# Minibinder variants against a FeoA-like protein

The target is the ferrous iron transporter FeoA-like domain-containing protein from Cyanophyceae.

Target sequence: MSASNWQPFIYIGDAPCKRRLMASKMTLADAQVGDRYRIVELTCDNPQQLFGMGLTPGAIVSVIQRTPQGSAIISLDQQRFCLNCELAQSVVVSPLRGESGHISLRTAPVGARLRVVGYAPTATFYKRKLLSMGLTPGTELEIVRHAPLGDPTDIRVRQFHLSLRKEEADALQVCEI

Starting minibinder: PSSFEVSLKSIRRDPEDILDIFKVFARMDGFEPVESFTVEEFLRAAEEAERRGEVVEAPLGMMFRAKPDTIYILLPQ

Predicted starting complex, target first:
Amino acid sequence: MSASNWQPFIYIGDAPCKRRLMASKMTLADAQVGDRYRIVELTCDNPQQLFGMGLTPGAIVSVIQRTPQGSAIISLDQQRFCLNCELAQSVVVSPLRGESGHISLRTAPVGARLRVVGYAPTATFYKRKLLSMGLTPGTELEIVRHAPLGDPTDIRVRQFHLSLRKEEADALQVCEI
Amino acid sequence: PSSFEVSLKSIRRDPEDILDIFKVFARMDGFEPVESFTVEEFLRAAEEAERRGEVVEAPLGMMFRAKPDTIYILLPQ
Repeated sequence: MSASNWQPFIYIGDAPCKRRLMASKMTLADAQVGDRYRIVELTCDNPQQLFGMGLTPGAIVSVIQRTPQGSAIISLDQQRFCLNCELAQSVVVSPLRGESGHISLRTAPVGARLRVVGYAPTATFYKRKLLSMGLTPGTELEIVRHAPLGDPTDIRVRQFHLSLRKEEADALQVCEI
Repeated sequence: PSSFEVSLKSIRRDPEDILDIFKVFARMDGFEPVESFTVEEFLRAAEEAERRGEVVEAPLGMMFRAKPDTIYILLPQ
């Protein structure tokens, strides 16, 4: 009988935990308990085990807990995993704001392909400007660059490049294609 | 029922960390008494399960089962 009635909690971490200097990229070792994240890349030497478990770029994980030793306990697709601190440091992530289908334009990875689905209810002042830029519901866009301080965000829409200030980017609701 | 899966090699390398992780798993499934389960008891149960190759009862009604490369820990139902 397969484990169809079982909800496994799998610990992964065959390598000893080695502390690393602070990286410029956010990893699961730095992630906030209770938040959701999108996996951006894996930097470990042999990611095939993690890929086989569904821990791939684009996957959405919830961070359930971290231990004092730096292990990350996460949930992915109804499965629970624990990555020791070495592996957690190798999983580069970006925050997911938690709303269904909505992600933050300003934190979406470079090269992400997104679709406009609407505008933030509190941002009616920016809606007219975004419409005049051609950022209407259904429009596809690609993240080209993030400025070092997160403002502006450069995007490509068809053949056009647009730079969105923080307030404009935060007013635009997008989802992945 | 839920199971916690971990290698004995990992348990021997980082027993405090893995016990802390197991305690989180147990609480997620509603098993509150796990706080009294010690590192020594944890290691002993895992090693006994591997040595015997069968299910071993651990304190608090937990069951440890060894298979190649993996210790399975089941909470009481």

All structures are computed, and each binding outcome is a judgment of the predicted interface, not a measurement.

1. The starting design is the first template, meaning the best design so far. D14H, in a binder loop, ranks worse. The aspartate only grazes target Y11, and the histidine variant cannot be placed reliably on the target, so contacts do not explain the decline. The template is unchanged.

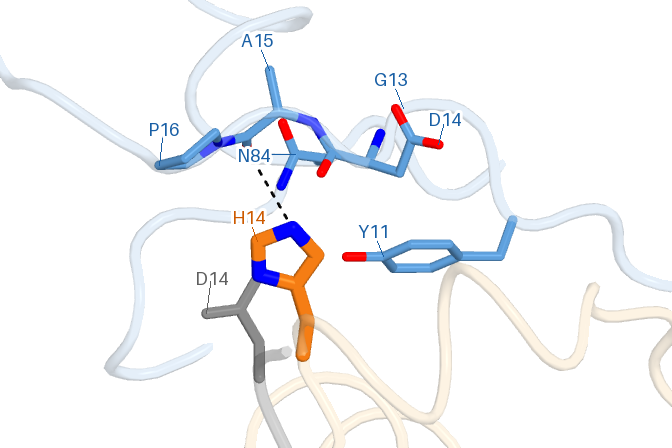
D14H is shown with the old side chain in gray, the new in orange, and target Y11, G13, D14, A15, P16 and N84 in blue. In every panel, a dashed line is a polar contact in that particular model; the discussion ignores those that don't recur across predictions.

2. I21V, in binder helix 2, is predicted to strengthen binding greatly. The isoleucine lies against target strand residues F9, Y11, T67, S71, I73 and C82. Valine, one carbon smaller, keeps the aromatic and nonpolar partners and releases polar T67 and S71. Less bulk may let the helix sit better: binder D17 gains a hydrogen bond to target Y11 and binder M28 reaches target F9, although binder R13 and L74 lose contacts. This variant becomes the template.

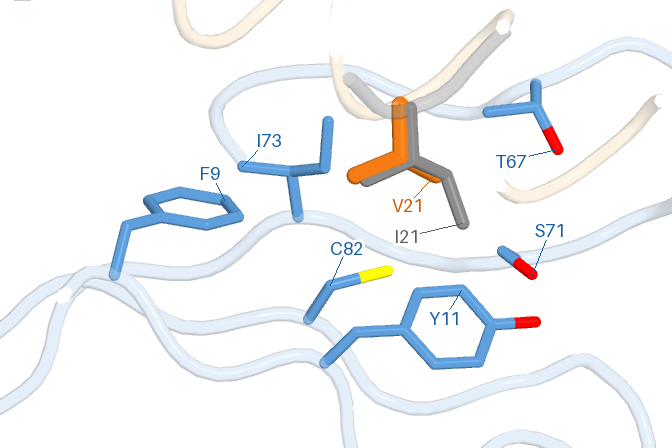
I21V is shown among target F9, Y11, T67, S71, I73 and C82, with the old binder laid onto the new pose.

3. The loop mutation D14H, now made alongside V21, ranks far worse. Where the aspartate only brushes target Q69, histidine hydrogen-bonds to target N84 and the backbone of target D14 and A15. However, binder R13 leaves target P16 and binder V21 leaves target F9. The new bonds may come at the cost of fit elsewhere, and the mutation is dropped.

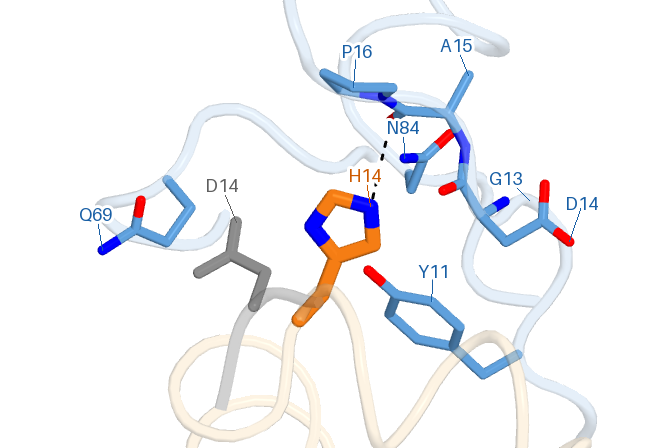
D14H is shown near target Y11, D14, A15, P16, Q69 and N84.

4. Together, F4E in strand 1, K9N in helix 1, and I18P and D20E in helix 2 are predicted to impair binding severely. In the template, binder F4, K9 and I18 rest on target F9, D14 and Y11, respectively, while binder D20 makes little contact. The variant has no dependable pose. A proline within a helix and a charge replacing an aromatic contact are both plausible causes, but neither is isolated. The template stays.

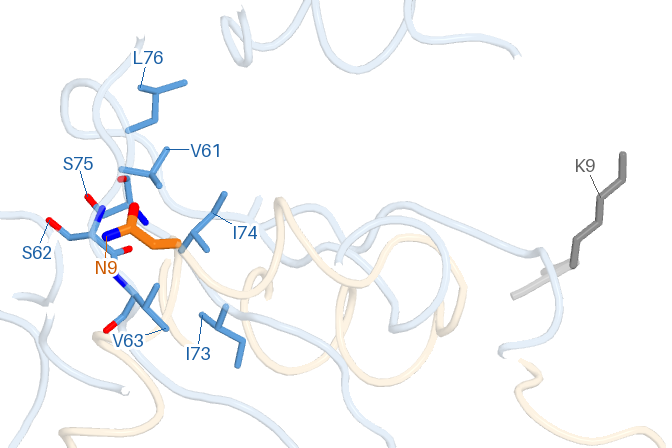
K9N is shown with target V61 to V63 and I73 to L76, with the variant laid onto the earlier design's pose.

5. P1N and F4V in strand 1, F25I in helix 2 and G30D in a loop rank worse as a set. Binder N1 adds a backbone hydrogen bond to target Q7 and binder I25 still meets target F9, but binder V4 hardly reaches that ring. Position 30 has no lasting contact in either form. The pose shifts and binder V21 loses target F9 and I73, suggesting poorer hydrophobic packing. None of the mutations is kept.

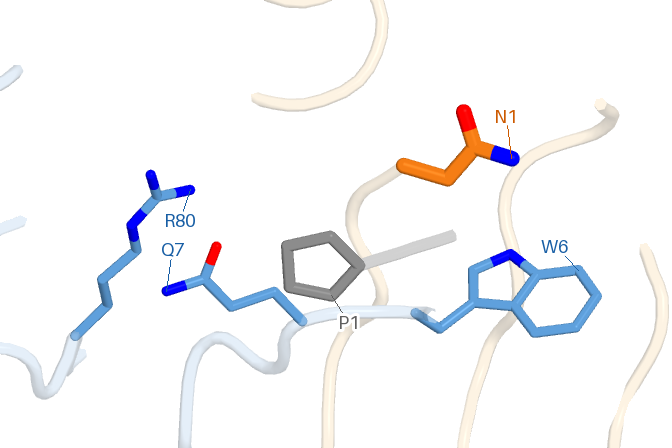
P1N is shown with target W6, Q7 and R80.

6. D29F, in helix 2, is predicted to weaken binding. Neither side chain holds a steady contact with the target, so the interface offers no direct explanation. An aromatic ring without a packing partner may be a poor exchange for a charged group. The template retains D29.

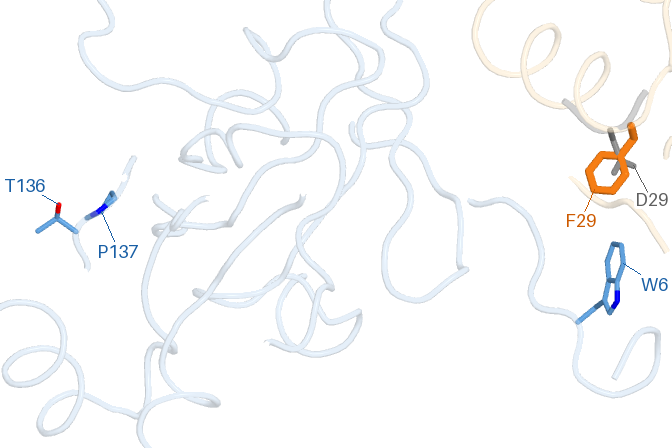
D29F is shown with target W6, T136 and P137.

7. With I18V in helix 2, the design ranks better. Valine packs against target Y11, as isoleucine does, and binder F4 now reaches the same tyrosine. The shorter side chain may leave room for the binder's strand and helix to close around this ring. The template now carries I18V and I21V.

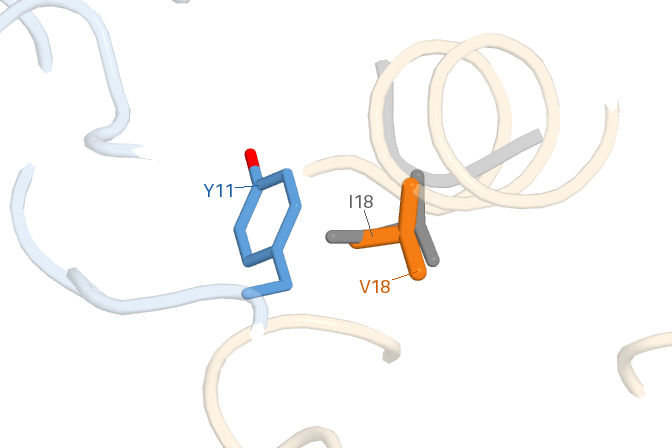
I18V is shown beside target Y11.

8. V24I, also in helix 2, leaves the ranking about the same. Both residues lie against target Q65 and I73, so the site appears to accept an extra carbon without benefiting from it. Valine remains in the template.

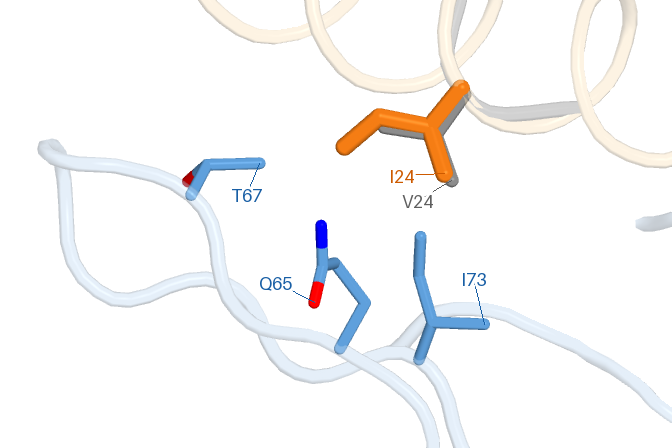
V24I is shown with target Q65, T67 and I73, with the old binder laid onto the new pose.

9. The combination of E5Q in strand 1, S10T in helix 1, and D17N and V21E in helix 2 ranks far worse. All four original residues touch target Y11, and the variant cannot be positioned with confidence. V21E would put a charge among target F9, Y11, I73 and C82, which is probably costly, though this step cannot separate its effect from the others. The set is discarded.

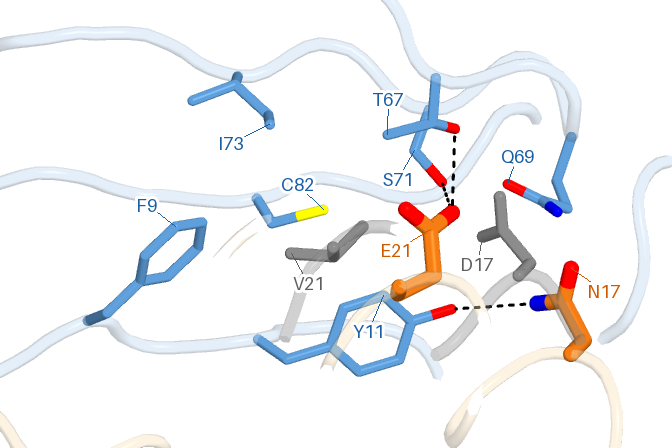
V21E and D17N are shown with target F9, Y11, T67, Q69, S71, I73 and C82.

10. R13H in helix 1, with D17N, F25M and M28E in helix 2, is predicted to weaken binding sharply. Binder N17 preserves the hydrogen bonds to target Y11, T67 and S71, and binder M25 still touches target F9. Binder H13 loses arginine's bond to the backbone of target D14. Binder E28 trades packing against target F9 for a hydrogen bond to target Q65 and a salt bridge with target R80. These polar gains may not repay the thinner nonpolar cover on target F9, but no single cause is established. The template stands.

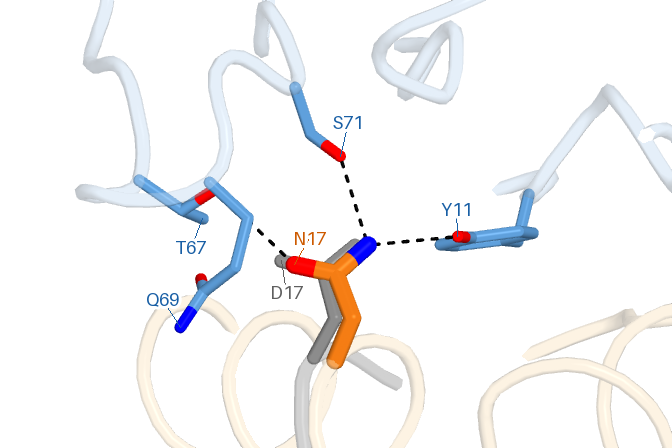
D17N is shown with target Y11, T67, Q69 and S71.

11. A variant carrying E5R in strand 1, K9R in helix 1, and V21A and V24I in helix 2 ranks far worse. Binder R5 maintains the backbone pairing with target F9 and Y11, and binder R9 adds a salt bridge to target D14. Binder A21 gives up target F9 and I73, while binder I24 adds target T67. The pose shifts, and binder S10 and R13 lose their holds on target G13 and P16, respectively. V24I is neutral alone, which points to the other mutations or their combination. None is carried forward.

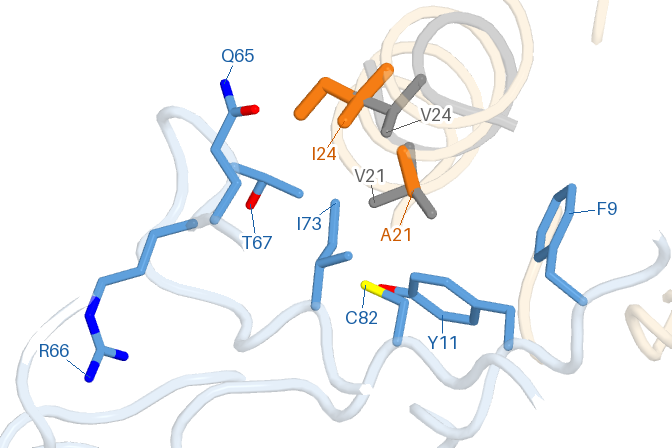
V21A and V24I are shown with target F9, Y11, Q65, T67, I73 and C82.

12. S3Q in strand 1, K9R and R13V in helix 1, and F25T in helix 2 are together predicted to impair binding greatly. In the template, binder R13 engages the target loop from D14 to P16, and binder F25 lies against target F9. The shorter replacements could forfeit both interactions, but without a reliable pose this remains conjecture. The template is retained.

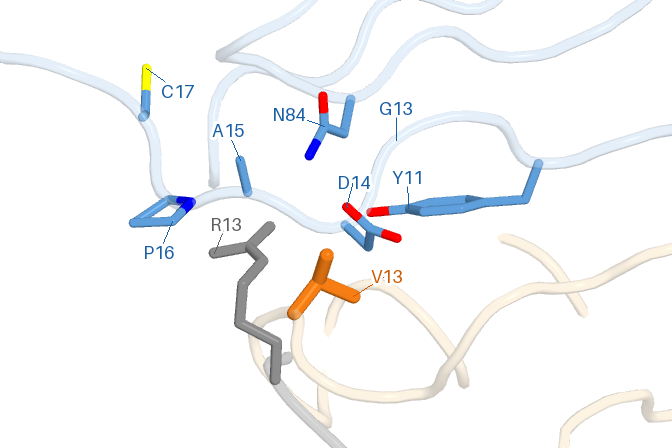
R13V is shown near target Y11, G13 to C17 and N84, with the variant laid onto the earlier design's pose.

13. Combining F4L in strand 1, K9M in helix 1, and D20E and M28E in helix 2 gives a design that ranks far worse. Beforehand, binder F4 contacts target F9 and Y11, and binder M28 contacts target F9 and R80. Afterward, no trustworthy pose emerges. As in step 10, M28E accompanies a large decline, which is consistent with target F9 preferring nonpolar neighbors but does not prove it. These mutations are not kept.

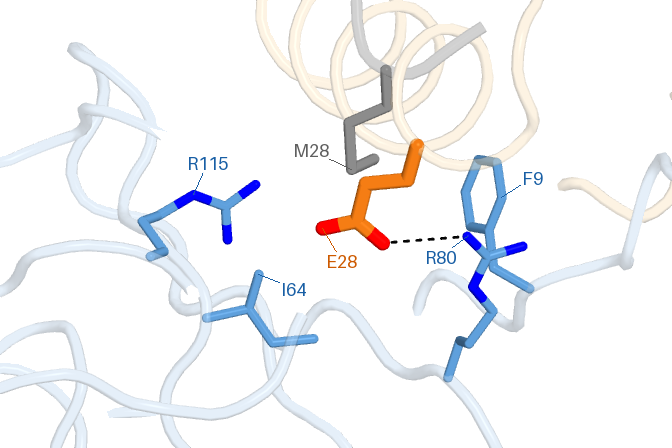
M28E is shown with target F9, I64, R80 and R115.

14. S3Y, in strand 1, is predicted to weaken binding substantially. Tyrosine retains serine's backbone bond to target F9, adds one to target Q7, and lies along target W6, Q7 and P8. Farther along the binder, F4 leaves target Y11, and binder S10 and R13 lose their bonds to the backbone of target G13 and D14. Closer contact at the start of the strand may come at the expense of helix 1. The template keeps serine.

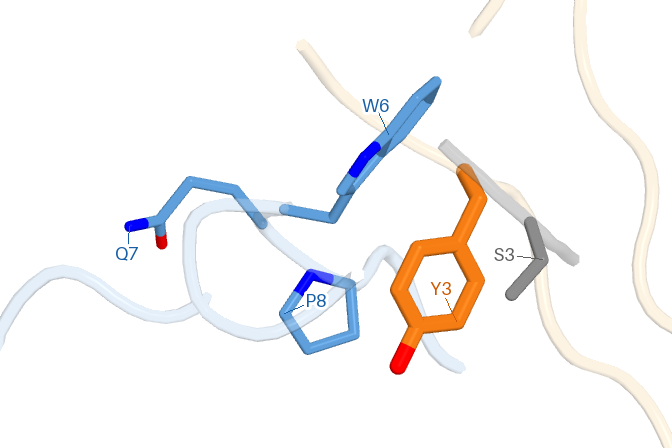
S3Y is shown beside target W6, Q7 and P8.

15. On its own, E5Q in strand 1 ranks far worse. Glutamine preserves the backbone pairing with target F9 and Y11 and the packing against target I10, and also touches target P8. Binder R13 moves its hydrogen bond from the backbone of target D14 to that of G13 and loses target P16. These modest changes do not readily explain so large a decline. The negative charge may matter, since both earlier sets that remove it also fare poorly. E5 is retained.

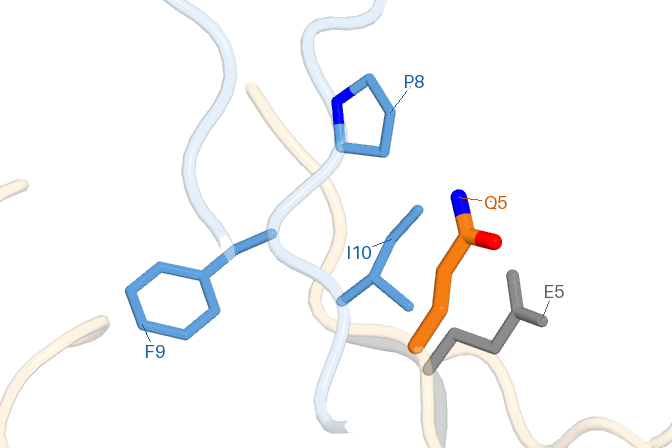
E5Q is shown with target P8, F9 and I10.

16. V21A alone, in helix 2, leaves predicted binding essentially unchanged. Alanine keeps target Y11 and C82 but no longer reaches target F9 or I73. In possible compensation, binder D17 and D20 settle against target T67, and D20 also against target P68. This mutation by itself therefore does not account for step 11. The template keeps valine.

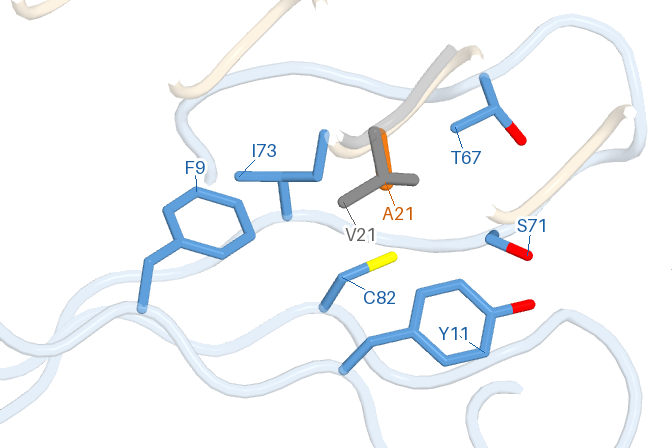
V21A is shown among target F9, Y11, T67, S71, I73 and C82.

17. S3Y in strand 1, D14H in the loop, and V21A and D29E in helix 2 are jointly predicted to improve binding. Binder Y3 lies along target W6 to P8, binder H14 bonds to the backbone of target D14 and A15, and binder A21 touches target Y11 and C82. Binder E29 forms a salt bridge with target R80 that the template's shorter aspartate lacks. Singly, S3Y and D14H are unfavorable and V21A is neutral, so their effects appear to depend on context. D29E is not tested alone and cannot be given the credit. All four mutations enter the template.

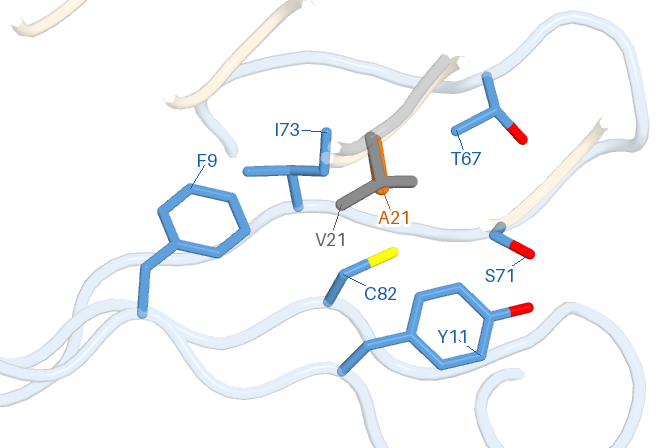
V21A is shown with target F9, Y11, T67, S71, I73 and C82.

18. Y3K, in strand 1, ranks about level with the template. Lysine keeps the contact with target W6, plausibly through its long aliphatic stem, and the backbone bond to target F9. The contacts with target Q7 and P8 disappear, as do those from binder P1 to target N5 and from binder S2 to target R80. They seem dispensable in this background. Tyrosine stays.

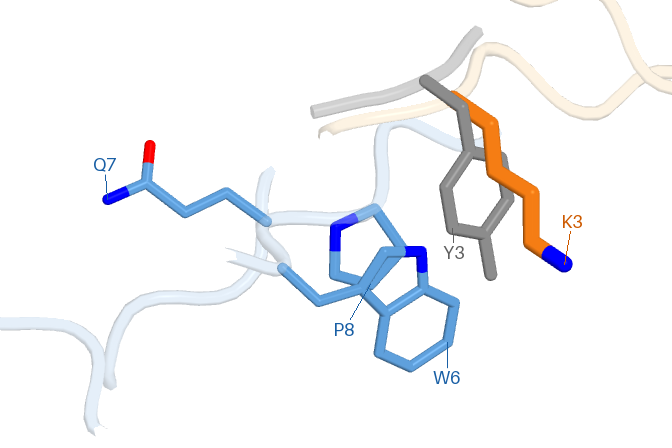
Y3K is shown beside target W6, Q7 and P8.

The best design is that of step 17, which differs from the start by S3Y, D14H, I18V, I21A and D29E. It ranks far better than the starting design, and its interface is predicted with confidence.

Final sequence: PSYFEVSLKSIRRHPEDVLDAFKVFARMEGFEPVESFTVEEFLRAAEEAERRGEVVEAPLGMMFRAKPDTIYILLPQ

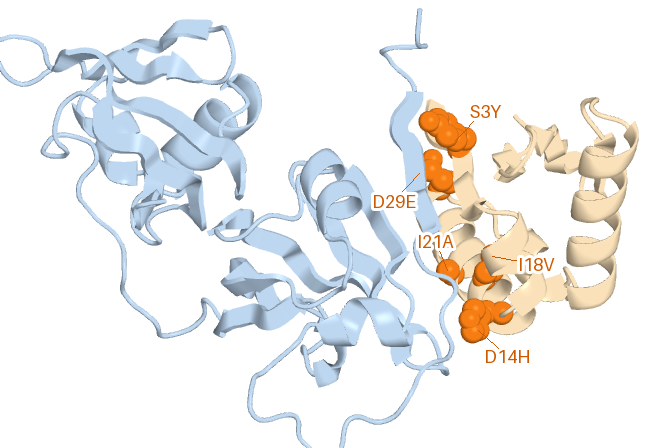
The final complex is shown with the target in pale blue, the binder in pale orange, and side chains that differ from the start as orange spheres.

The predictions favor a binder that pairs its first strand with the target's strand, through backbone bonds from binder positions 3 and 5 to target F9 and Y11, and surrounds those two rings with nonpolar side chains. Binder F4, V6, V18 and F25 supply much of this cover, while V24 and M28 extend the interface toward target I73 and I64. Small side chains suit the center of helix 2: valine outranks isoleucine at positions 18 and 21, and alanine does about as well as valine at 21. Position 24 accepts valine or isoleucine.

Around this core, the favored design keeps glutamate at position 5, hydrogen bonds from binder D17 to target Y11, T67 and S71, and contacts from binder K9, S10 and R13 to the target loop around G13 and D14. Binder Y3 and H14 are favored only in the combination that includes A21 and E29, the last pairing with target R80. In that setting, lysine also serves at position 3.

The predictions disfavor glutamine at binder position 5 and phenylalanine at 29. Less certainly, because the evidence comes from combined mutations, they also disfavor proline in helix 2, charges at positions 4, 21 and 28, and loss of the aromatic rings at 4 and 25. Added contacts are no guarantee of stronger predicted binding, particularly when they displace existing ones at target F9, Y11 or the adjoining loop.